Substitutions in a nanobody against the cytochrome c oxidase copper chaperone

The target is a eukaryotic cytochrome c oxidase copper chaperone.

Target sequence: MGSNTSKAVVETAAIPTTGAGGEKPKCKACCACPETKRVRDACIVENGEENCTALIEAHKKCMREAGFQI

Starting nanobody: EVQLVESGGGLVQPGGSLRLSCTASGMKYSVLSMGWYRQAPGNQRELAATIFSSGVTVYADSVKGRFTISRDKNTVYLQMNSLKPEDTAVYYCHLIQGVTTTRVEVYWGQGTQVTVSS

Predicted structure:
């Protein structure tokens, strides 16, 4: 199977609309900006937080544009 | 299964330009982002640039203004201008598919060497 493309599976936080009934913190902030959140979380899991600064800031920017004080 | 085919690396002098390409095939789920990470010798792998399915782009501070990421269907391009020796690294194409609301699959290409040296 000599595949040159490698794969990893990453568990991320649930998208707020599907996880509303589960472990739900203060939902408003955790419900916003799911795309940047999922991509940020995947980067942190695979590469460590210090190597994902741009994605962390991208998620914060999305949250601020949605009206949250993050 | 997702396959990532990378091209475009090489050796260039400081101030030069290169354009990397990565073509993805075999996707079964929604693509969340495609992009490029890089790893210099002795360093950890870091994000260089990514483009989300929405069209939003994100760049590392170290490459802003010099690198431009773009996408045409399933091919992502990284235009690298004003290259510096510090940009020397293996550049890995990167793709994220959303399998479920809690699970993503992350794919890495083989890597292409970019060397910036006089």
């Amino acid at each position: 199977m000599g595949s040159n493309t490698s794969k990893a599976v990453v568990e991320t936080a649930a998208i707020p609309t599907t996880g509303a009934g589960g472990e739900k913190p203060k939902c408003k902030a955790c419900c916003a900006c799911p795309e940047t959140k999922r991509v940020r979380d995947a980067c942190i899991v695979e590469n460590g937080e210090e190597n994902c600064t741009a994605l962390i800031e991208a998620h914060k920017k999305c949250m601020r544009e949605a009206g949250f004080q993050i | 299964e997702v396959q990532l085919v990378e091209s475009g690396g090489g050796l260039v002098q400081p101030g030069g330009s290169l354009r990397l390409s990565c073509t993805a095939s075999g996707m079964k789920y929604s693509v969340l982002s495609m992009g490029w990470y890089r790893q210099a010798p002795g360093n950890q792998r870091e994000l260089a640039a990514t483009i989300f399915s929405s069209g939003v782009t994100v760049y590392a501070d170290s490459v802003k203004g010099r690198f431009t990421i773009s996408r045409d269907k399933n091919t992502v391009y990284l235009q690298m201008n004003s290259l510096k020796p510090e940009d020397t690294a293996v550049y890995y194409c990167h793709l994220i598919q959303g399998v479920t609301t809690t699970r993503v699959e992350v794919y890495w290409g083989q890597g292409t060497q970019v060397t910036v040296s006089s």

All structures and outcomes described here are computational predictions, and none has been checked by experiment.

What does V104M do in the nanobody's CDR3 loop, with residues numbered sequentially along each chain? It is predicted to boost binding greatly and becomes the running best. The valine pairs its backbone with target V10, part of a strand, and rests against that same residue. Methionine keeps both contacts and also reaches R38 and A42 on a target helix. Its longer, flexible side chain probably helps by bridging strand and helix.

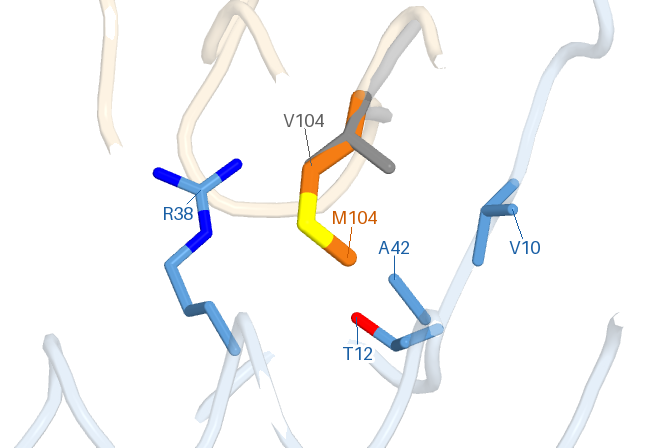
V104M beside target V10, T12, R38 and A42, with the old side chain in gray, the new one in orange and target residues in blue. Here and below, any dashes link polar atoms that lie close in one sampled model; the discussion ignores those that don't recur across predictions.

How does M104I compare? This variant is far inferior by the score, so methionine stays. Isoleucine holds on to target V10 and A42 but loses R38, and a new hydrogen bond from binder T102 to target T12 does not make up the difference. The site seems to need reach as well as hydrophobicity, and a shorter, branched side chain offers less of it.

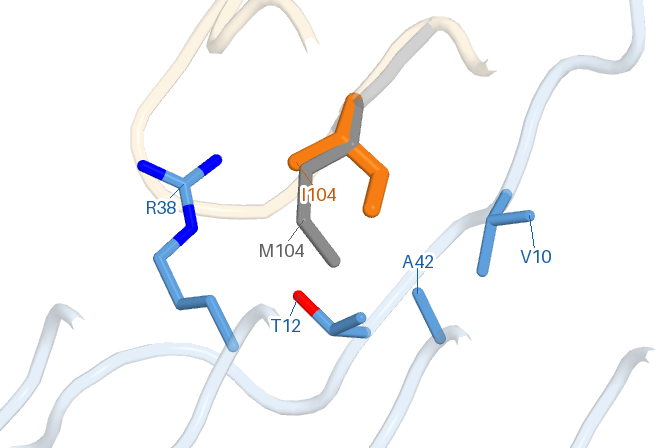
M104I with target V10, T12, R38 and A42.

What about V106R, two residues further along CDR3? The predicted effect is strongly negative. Binder V106 makes a backbone hydrogen bond with target A8 and lies against target E46. Arginine might seem a natural partner for that glutamate, but the variant cannot be placed reliably on the target, so there are no new contacts to read. One possibility is that arginine is simply too large here.

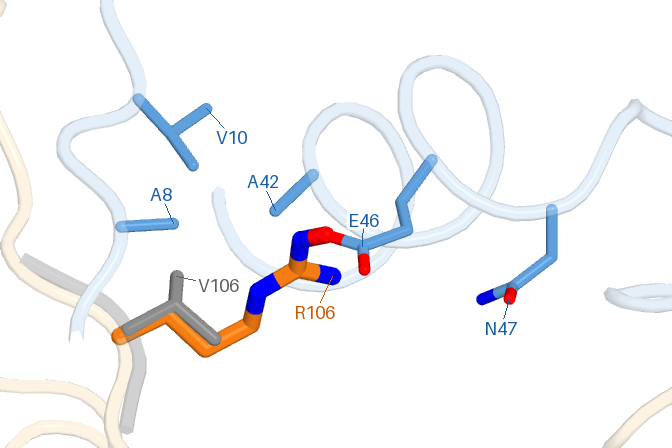
V106R with target A8, V10, A42, E46 and N47.

Does Y59I, in CDR2, change anything? Predicted binding is about the same, and the substitution is not kept. Tyrosine and isoleucine both only graze target A54, which suggests a peripheral position. Elsewhere, binder Q110 gains a backbone hydrogen bond with target N4, without evident benefit.

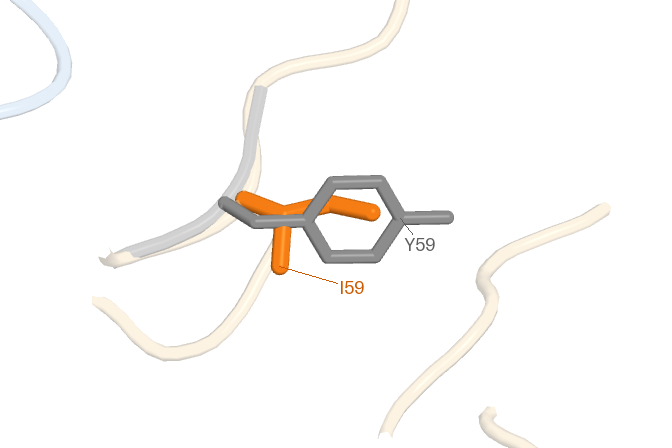
Y59I, with no target residue near enough to be drawn.

What happens when S54Q and Y59F are made together in CDR2? The pair is predicted to weaken binding and is dropped. Binder S54 makes two hydrogen bonds to target E35, one involving the backbone, and glutamine loses that one. Phenylalanine at 59 stays as marginal to target A54 as tyrosine is. The missing bond is a plausible cause, though this variant alone cannot separate the substitutions.

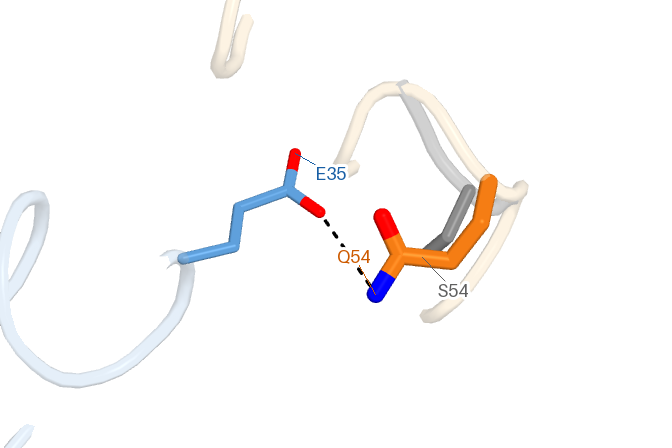
S54Q next to target E35.

How do V58N in CDR2 and R103E in CDR3 fare as a pair? They are predicted to destabilize the complex severely. In the running best, V58 sits on a nonpolar helical patch formed by target A54, L55 and A58. Binder R103 lies against target V9 and E11, with a salt bridge to E11 and a backbone hydrogen bond to target R38. The variant yields no dependable binding geometry. Putting a polar amide on the nonpolar patch could be responsible, as could facing one glutamate with another, or both.

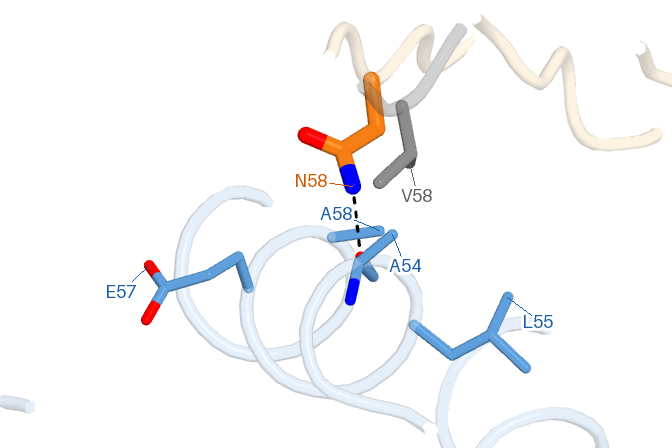
V58N with target A54, L55, E57 and A58.

And I96F with T101D, both in CDR3? This combination is predicted to diminish binding sharply. Binder I96 touches target V39, and phenylalanine adds target A42, while position 101 only brushes target T12 and R38 before and after. Meanwhile, binder M104 loses its packing against target V10. The ring may crowd the methionine, which also uses A42, but a cost from the new aspartate cannot be excluded.

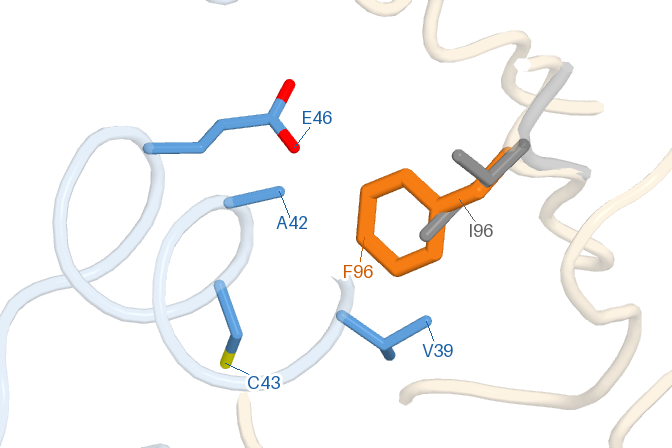
I96F with target V39, A42, C43 and E46.

What comes of combining V106N and Y107H in CDR3? By the score, the result is far inferior to the running best. The original residues lie along the target's N-terminal stretch, with V106 bonded to the backbone of target A8 and Y107 resting on target T5 and K7. No trustworthy arrangement emerges for the variant. Asparagine may fit poorly in the valine's space, or histidine may cover less surface than tyrosine, and the two effects cannot be told apart.

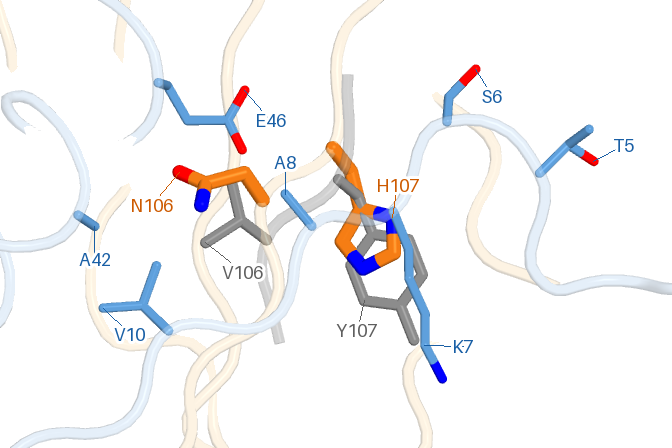
V106N and Y107H with target T5, K7, A8 and E46 among their neighbors.

What if T101V is paired with M104V, which restores the starting residue at 104? The predicted effect is negative. Valine at 101 is as distant from target T12 and R38 as threonine is. Valine at 104 keeps target V10 and picks up T12, but gives up R38 and A42. Binder T102 also gains a hydrogen bond to target T12, while binder F52 loses target L55. The outcome fits the idea that methionine's reach to the helix matters, although the share due to T101V is unknown.

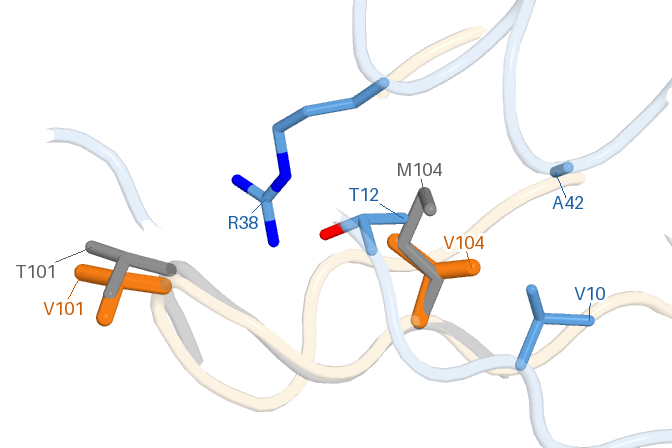
M104V and T101V with target V10, T12, R38 and A42.

How does the interface respond to V106E? This substitution is predicted to weaken binding greatly. The variant has no reliable bound structure, but it places an acid where valine touches target E46, so repulsion is a reasonable guess. Because the oppositely charged arginine also fares badly, size or the cost of burying any charge may be the more general problem.

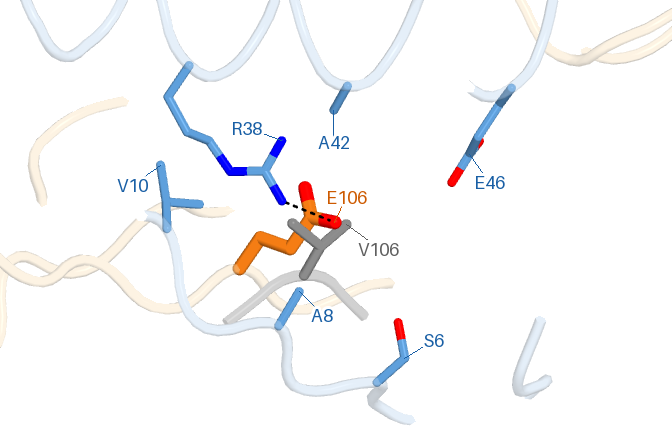
V106E with target S6, A8, V10, R38, A42 and E46.

What is the effect of F52T in CDR2? It is predicted to be strongly negative, and phenylalanine stays. The ring of binder F52 spreads over target E35, T36, V39 and L55, all in helices. With threonine, the nanobody's position on the target becomes uncertain. A small polar side chain probably cannot cover that broad surface.

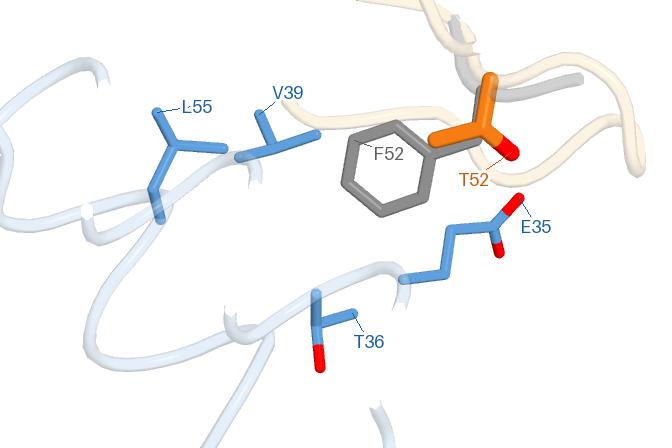
F52T, with the variant laid onto the earlier design's pose, beside target E35, T36, V39 and L55.

Where does M104E leave the design? It is predicted to destabilize the complex considerably. Glutamate retains the backbone bond with target V10 and forms a salt bridge with target R38 and a hydrogen bond with target T12. Binder T102 and V106 add contacts too. However, methionine's packing against target V10 and A42 is gone. The new polar interactions apparently do not repay the loss of nonpolar contact and the cost of taking a charge out of water.

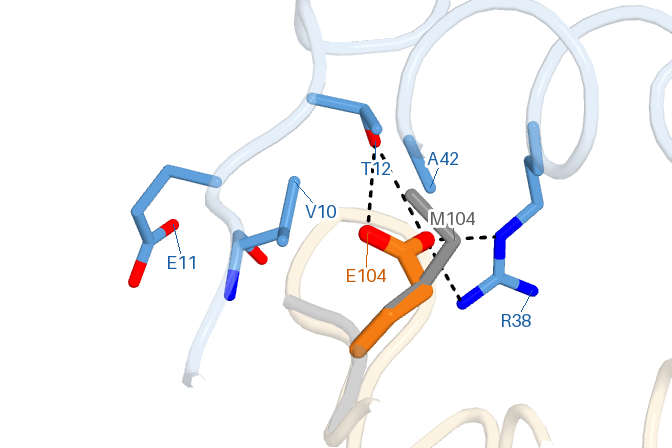
M104E with target V10, E11, T12, R38 and A42.

What do the adjacent CDR3 substitutions E105Y and V106S do together? They are predicted to strengthen binding, and both join M104 in the running best. Tyrosine gives up the glutamate's salt bridge with target K7, but lies across both K7 and V9 of the target strand. Serine keeps the backbone bond with target A8 and replaces valine's packing against target E46 with a hydrogen bond. Nearby, binder S33 takes over from I96 in touching target V39, and binder S53 gains a backbone hydrogen bond to target E35. Serine may fit because, unlike arginine, asparagine and glutamate, it is smaller than valine, but the credit belongs to the pair.

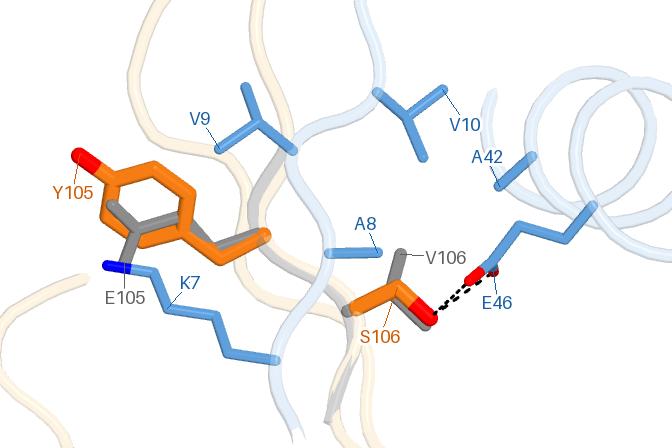
V106S and E105Y with target K7, A8, V9, V10, A42 and E46.

Does T101R make a difference to this new running best? Its predicted effect is neutral, so threonine remains. The longer arginine comes near target I15 and T17 as well as T12 and R38, but all these contacts are glancing. This CDR3 side chain seems to contribute little to the interface.

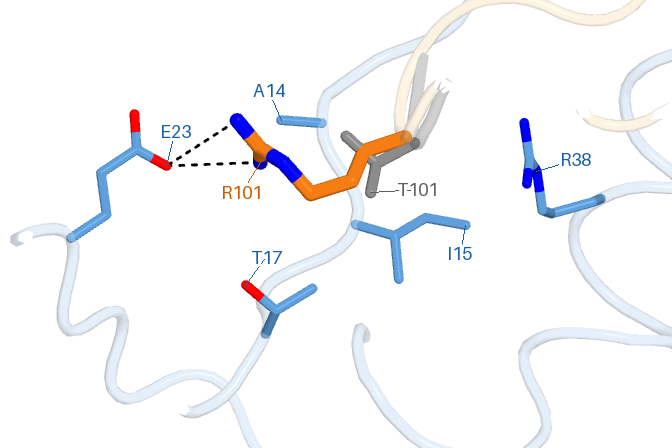
T101R with target A14, I15, T17, E23 and R38.

What does Y59F do on its own? The variant is level with the running best by the score and is not carried forward. With or without its hydroxyl, the ring hardly reaches target A54. That points to S54Q as the likelier cause of the earlier pair's decline, although the surrounding design has since changed.

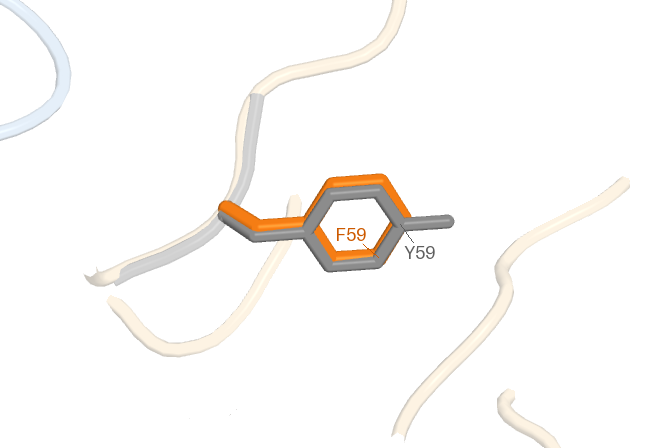
Y59F, with no target residue close enough to show.

How about H94N, at the base of CDR3? It is predicted to stabilize the complex and enters the running best. Histidine and asparagine both merely skirt target E46, so the direct contacts do not explain the gain. Elsewhere, the binder's own E46 replaces its Q44 in packing against target N51, and binder T102 gains a hydrogen bond to target T12. The smaller residue may let the interface settle a little differently.

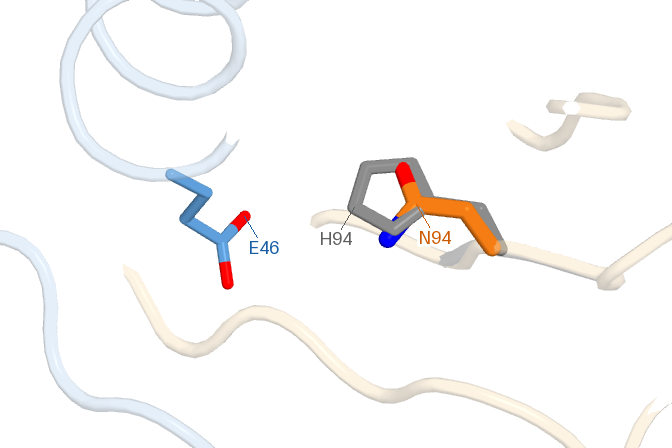
H94N near target E46.

What follows from Y105S? It is predicted to diminish binding, so tyrosine is retained. The ring covers target K7 and V9, whereas serine makes only faint contact with target K7 and A8. This supports a useful packing role for the tyrosine, without showing how much of the earlier paired gain comes from it.

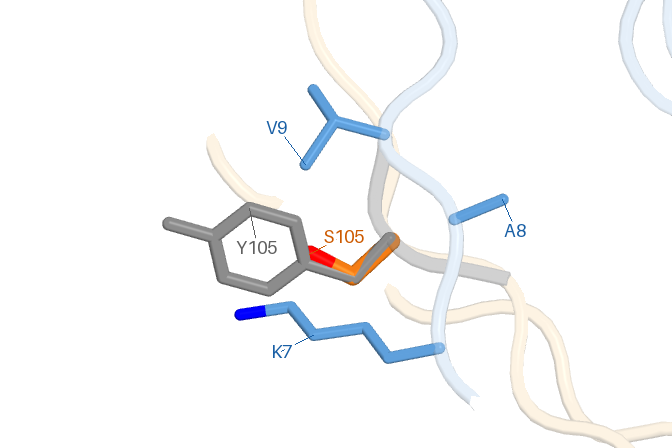
Y105S with target K7, A8 and V9.

The best design overall carries H94N, V104M, E105Y and V106S, all in CDR3. It is far superior to the starting nanobody by the score, and its interface is modelled with confidence.

Final nanobody: EVQLVESGGGLVQPGGSLRLSCTASGMKYSVLSMGWYRQAPGNQRELAATIFSSGVTVYADSVKGRFTISRDKNTVYLQMNSLKPEDTAVYYCNLIQGVTTTRMYSYWGQGTQVTVSS

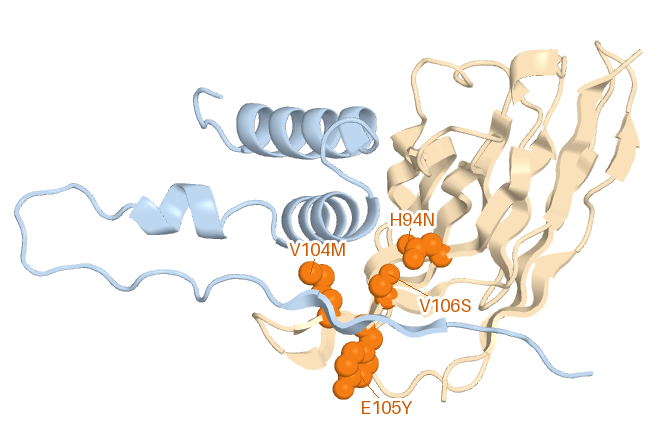
The whole final complex, with the target in pale blue, the binder in pale orange and the side chains that differ from the start as orange spheres.

Against this target, the predictions favor a binder that runs alongside the N-terminal strand, with binder positions 102, 104, 106 and 108 pairing backbone to backbone with target T12, V10, A8 and S6. Position 104 does best with methionine, which is long, flexible and nonpolar enough to link target V10 with R38 and A42. Tyrosine at 105, over target K7 and V9, is favored together with a small serine at 106 that bonds to target E46. Asparagine is preferred to histidine at 94, for unclear reasons.

The predictions also favor keeping aromatic F52 against the target's helices. On the weaker evidence of paired substitutions, they support binder S54 at target E35, V58 on the nonpolar patch around target L55, and R103 opposite target E11. The substitutions tried alone at 59 and 101 offer no gain. The things to avoid are branched or acidic residues at 104, long charged ones at 106, small polar ones at 52 or 105, and possibly extra bulk at 96.